# Editing a minibinder against the ribonuclease P protein

The target is the protein component of ribonuclease P from Rhodocyclales. Its binding site spans helix, strand and loop residues, with a hydrophobic patch among arginines and lysines.

Target sequence: MSRVHQAEQAAVVSYAYPRTYRLCKTDDYSSVFAFRKAIRGRYFMLHYRPNGGSSARFGAVIAKRLAKRAVQRNLLKRLGRETFRLRRDDLPGCDLILRLNASVKGASKAQLREDIVTLLQRLPR

Starting minibinder, 68 residues: DREERDLREAKRLARRAKREGDANEFFDWWYDNPGRPFSPRVQRVAIAALIALLFGDDADVEEAFRRA

All structures and binding outcomes here come from computation, and none is measured. Each step edits the working design, the best binder so far, and is compared with it.

## F27E+Y31K

Is binding preserved with F27E+Y31K? No, it is predicted to fall sharply. In binder helix 2, F27 lies against target F33, H47 and R99, while its neighbor Y31 also contacts target F33 and hydrogen-bonds to H47. The variant cannot be placed reliably, perhaps because charged groups suit this aromatic cluster poorly.

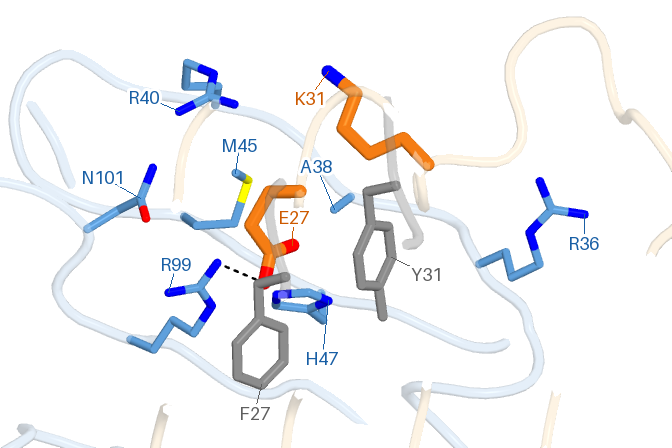
Y31K+F27E near target R36, H47 and R99, with old side chains gray, new ones orange and target residues blue. These views use one predicted model apiece and draw its polar contacts as dashes; some don't hold up in repeat predictions, and the text doesn't count them.

## D22S+Y31K

Is D22S+Y31K worth making? Probably not; a large loss of binding is predicted. Binder loop residue D22 gives up its salt bridge to target R65. Binder K31 loses the tyrosine's contacts with target F33 and H47 and brings a positive charge near target R40. Either edit could be responsible.

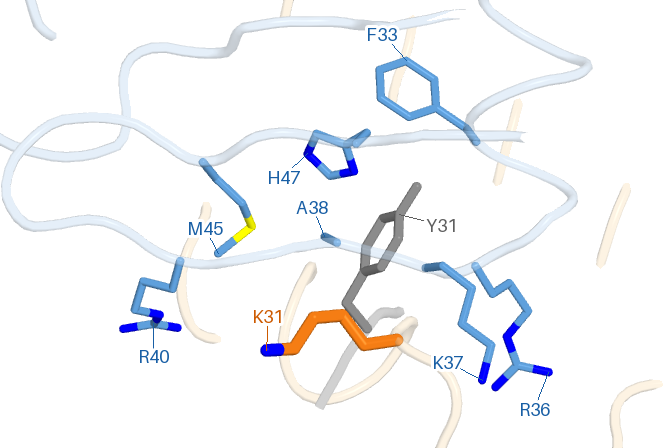
Y31K among target F33, R36, R40 and H47.

## D28I

Is there a binding penalty from D28I? Yes, a penalty is predicted. D28, in binder helix 2, forms a salt bridge with target R40. Uncharged isoleucine only grazes that arginine, suggesting that the charge pair matters.

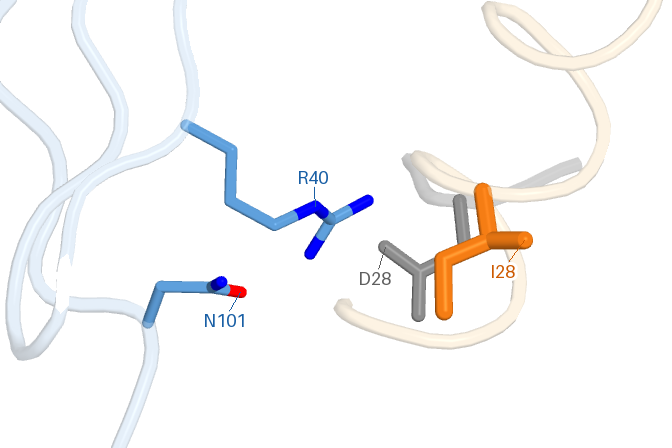
D28I with target R40 and N101.

## Y31I

What is the predicted effect of Y31I on binding? Neutral. Isoleucine loses the hydrogen bond to target H47 and contact with F33 and M45, but still rests against target R36, K37, A38 and H47. That packing apparently suffices, though the working design keeps Y31.

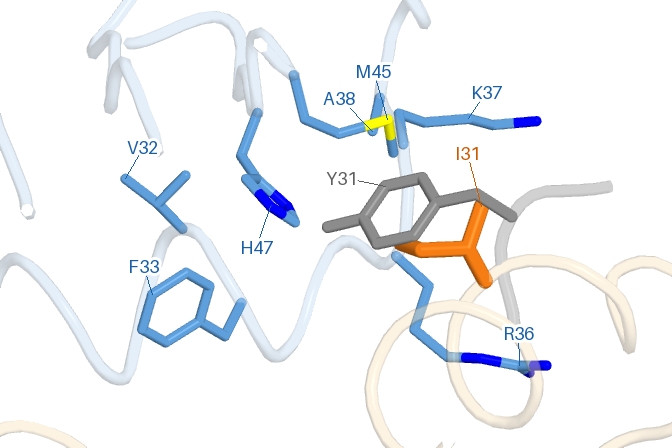
Y31I among target R36, K37, A38 and H47.

## D28E+F55E

Up, down or flat: where does predicted binding go with D28E+F55E? Far down. Binder position 28, the partner of target R40, stays acidic but lengthens. In binder helix 3, a charge replaces the F55 ring that meets target Y29. No dependable complex emerges, and the two effects cannot be separated.

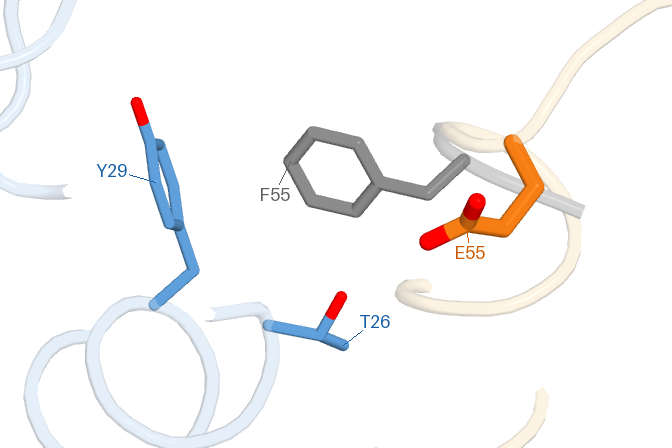
F55E overlaid on the earlier design's pose, near target T26 and Y29.

## D22W+Y31H

Does D22W+Y31H preserve binding? No, modelled binding is reduced. Binder W22 loses the salt bridge to target R65 and merely brushes N101. Binder H31 retains target R36, K37 and A38 but lets go of F33, M45 and H47. New contacts, including a salt bridge from binder D57 to target K64, apparently fail to compensate.

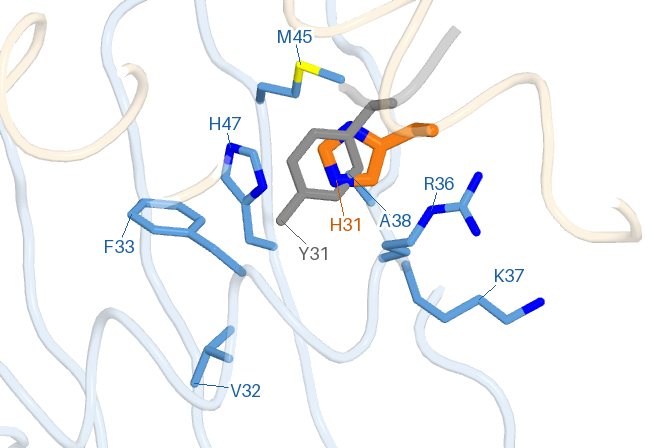
Y31H with target F33, R36, A38 and H47.

## N24L+F38R

Would N24L+F38R be worthwhile? Probably not; binding is predicted to drop steeply. In binder helix 2, leucine trades the hydrogen bond from N24 to target R99 for packing against target L66 and N101. Binder loop residue F38, which leans on target R36, becomes an arginine that may repel it.

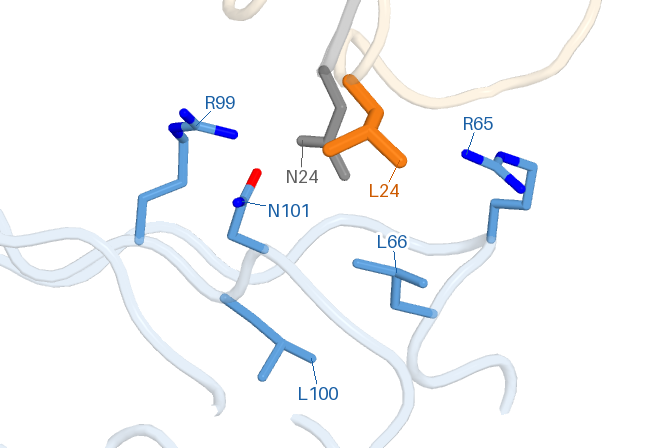
N24L near target L66, R99 and N101.

## Y31W

Does Y31W carry a binding penalty? Yes, a large one is predicted. Tryptophan still meets target R36, K37, A38 and M45, but loses F33 and H47. Since the tolerated isoleucine keeps contact with target H47, fitting against that residue may matter more than being aromatic.

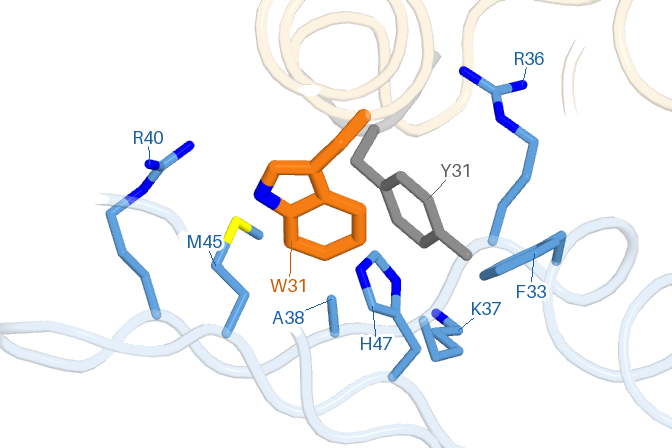
Y31W among target F33, A38, M45 and H47.

## F38Y+I47V

What is the expected effect of F38Y+I47V on binding? Positive. Binder Y38 lies against target R36 as phenylalanine does. In binder helix 3, the smaller V47 keeps target S30 and A34 but no longer reaches F33. These contacts do not explain the gain. Both edits enter the working design.

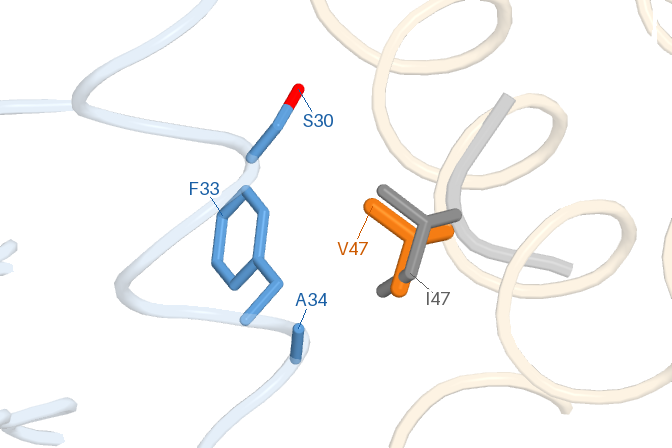
I47V beside target S30, F33 and A34.

## G21E+N24Y

Is predicted binding up, down or flat with G21E+N24Y? Down, by a lot. In the working design, loop residue G21 skims target R65, and binder N24 hydrogen-bonds to target R99 and N101, including the latter's backbone. The variant's placement is uncertain. Tyrosine may be too bulky for that polar network, or the loop may need glycine's flexibility.

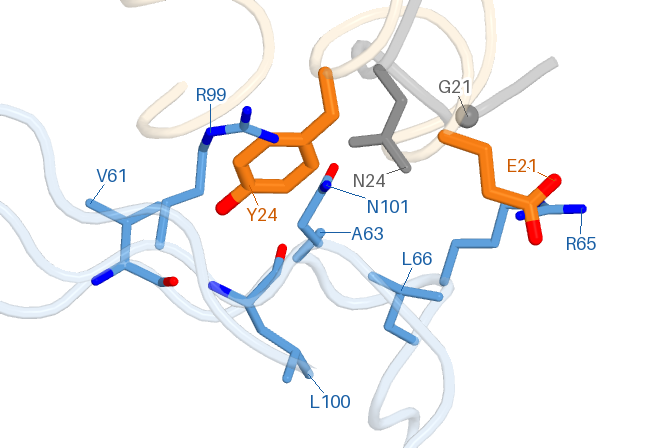
N24Y+G21E overlaid on the earlier design's pose, near target R65, R99 and N101.

## A23P+W30L

Is binding maintained with A23P+W30L? No, it is predicted to weaken. In binder helix 2, W30 hydrogen-bonds to the backbone of target F33 and rests against target R36; leucine keeps only a backbone hydrogen bond to that arginine. Binder P23 lightly touches target A63, while neighboring binder N24 loses its bonds to target N101. Either disturbance could contribute.

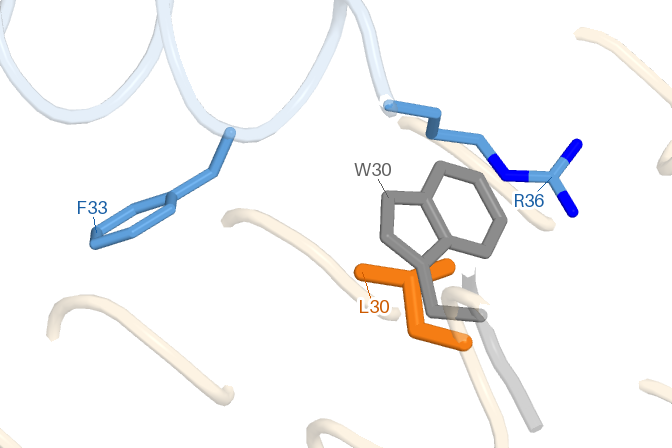
W30L with target F33 and R36.

## Y38S

Is Y38S worth adopting? Probably not; much weaker binding is predicted. Serine hardly reaches target R36, and the backbone hydrogen bond between binder R36 and target R36 also disappears. A ring at binder position 38 probably both covers the target arginine and steadies the binder loop.

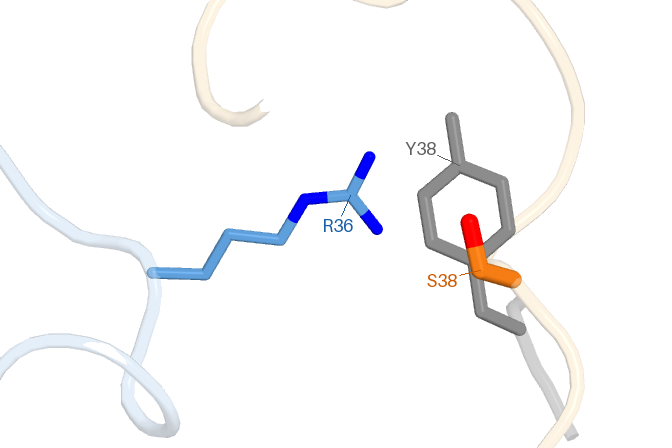
Y38S beside target R36.

## D32A+A59P

Any binding penalty from D32A+A59P? None; a gain is predicted. Binder helix 2 loses the salt bridge from D32 to target R40, while binder P34 gains contact with target K37. Binder loop position 59 makes no lasting target contact before or after. The loops may settle more favorably, but neither edit can be credited alone. Both are carried forward.

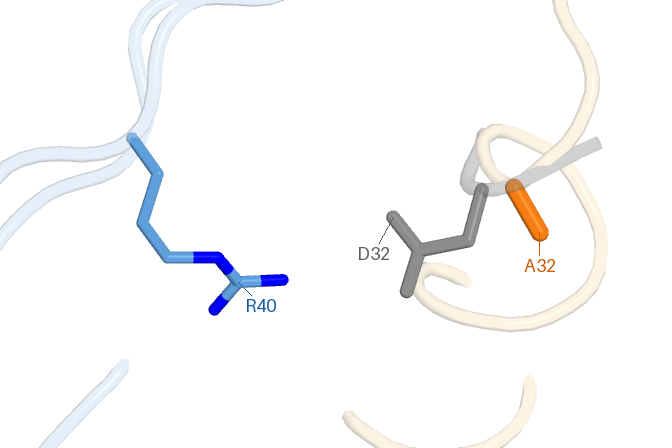
D32A with target R40.

## Y38F

How does Y38F affect computed binding? Neutrally. Either ring lies against target R36, so the hydroxyl seems dispensable, although binder P34 loses contact with target K37. This hints that I47V drives the earlier paired gain, but the background now differs. The working design keeps Y38.

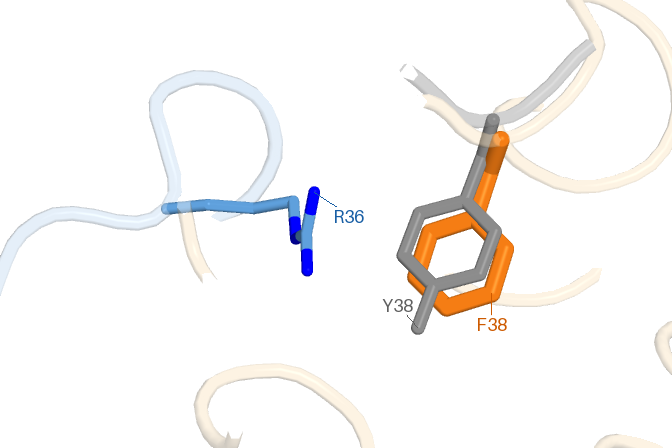
Y38F beside target R36.

## R36Y

Up, down or flat: how does binder R36Y move predicted binding? Up. This loop position makes a backbone hydrogen bond to target R36 with either side chain, so the contacts offer no explanation. Removing a positive charge near a basic surface may help. Y36 joins the working design.

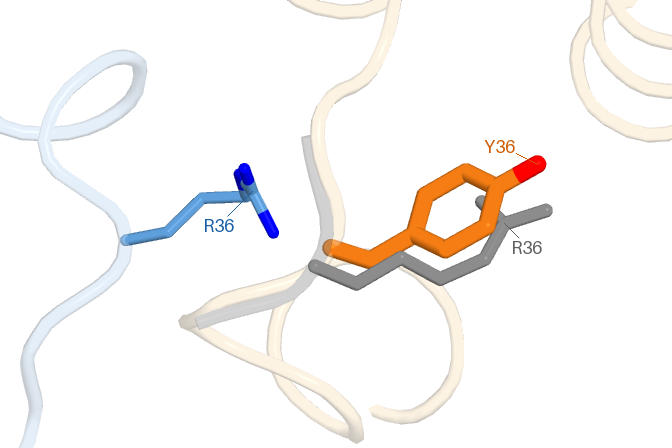
Binder R36Y next to target R36.

## D22L+A23P

Is binding preserved in the D22L+A23P variant? No, a reduction is predicted. Binder L22 nestles against target R65 and L66 but cannot form aspartate's salt bridge, and binder P23 has no consistent target partner. Nonpolar contact seems a poor substitute for the charge pair.

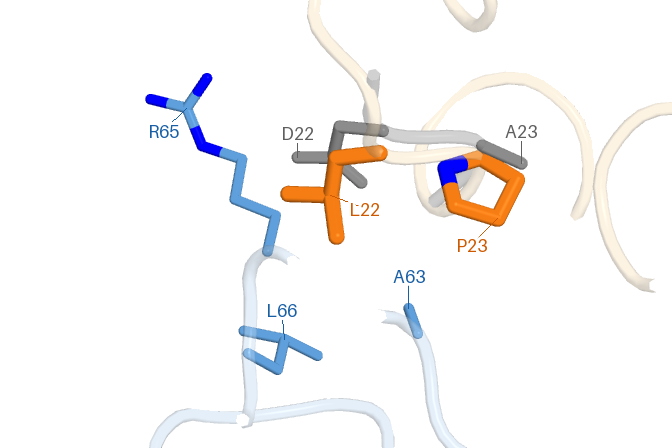
D22L+A23P near target A63, R65 and L66.

## F27I+D28T

Is F27I+D28T worth it? Probably not; predicted binding falls heavily. Binder I27 only grazes target M45 and R99, giving up the ring's packing with F33 and H47, and binder T28 loses the salt bridge to target R40. The binder repositions, and its N24 parts from target N101. Both edits plausibly contribute.

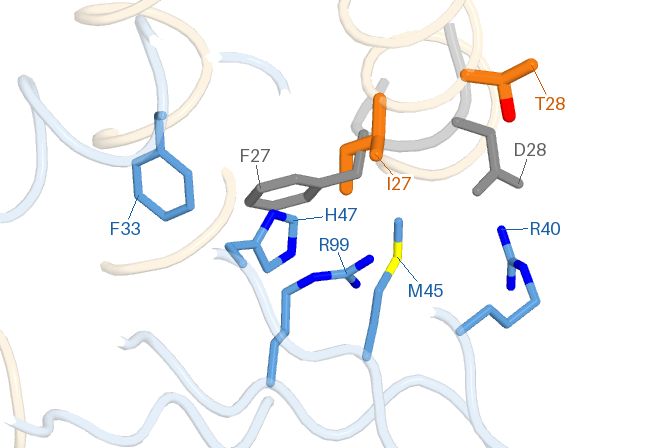
F27I+D28T among target F33, R40, H47 and R99.

## D22L

Is there a binding penalty from D22L alone? Yes, a severe one is predicted. Leucine still touches target R65, but the salt bridge is gone and the binder sits differently. Its I51 leaves target T26 and S30, and its F55 leaves target Y29, while binder D58 and D60 pair with target K77. Binder D22 may therefore help fix the orientation. Why the loss is milder alongside A23P is unclear.

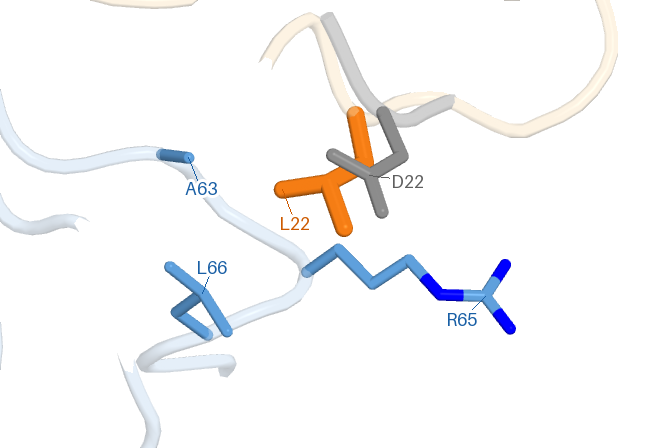
D22L near target A63, R65 and L66.

## D32A+R36Y+F38Y+I47V+A59P

The best design overall carries these five edits. It is predicted to bind far better than the start, with a confidently modelled interface.

Final sequence: DREERDLREAKRLARRAKREGDANEFFDWWYANPGYPYSPRVQRVAVAALIALLFGDDPDVEEAFRRA

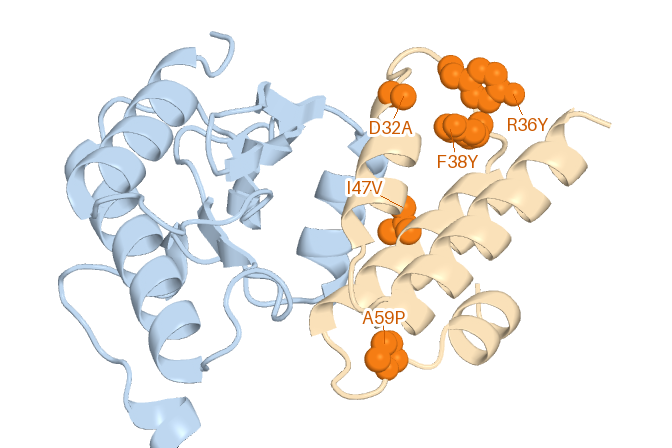
The final complex, with the target pale blue, the binder pale orange and side chains that differ from the start as orange spheres.

## What this target wants from a binder

The predictions favor a hydrophobic center around target Y29, F33 and H47, supplied by binder F27, W30, Y31, I51, L54 and F55. The case for binder F27, W30 and F55 rests on paired edits, and that for I51 and L54 on contacts alone. Binder position 31 accepts tyrosine or isoleucine, both of which reach target H47. Binder position 38 favors an aromatic ring against target R36, and valine suits binder position 47.

Around that center, the predictions favor aspartates at binder positions 22 and 28, paired with target R65 and R40, and a compact hydrogen-bonding residue like binder N24 facing target R99 and N101. Not every salt bridge appears necessary, since binder D32 is dispensable alongside A59P. Tyrosine is preferred over arginine at binder position 36.

The predictions argue against placing charges in the hydrophobic center, bringing positive side chains near the target's arginines, enlarging binder position 31 to tryptophan, or shrinking binder position 38 to serine.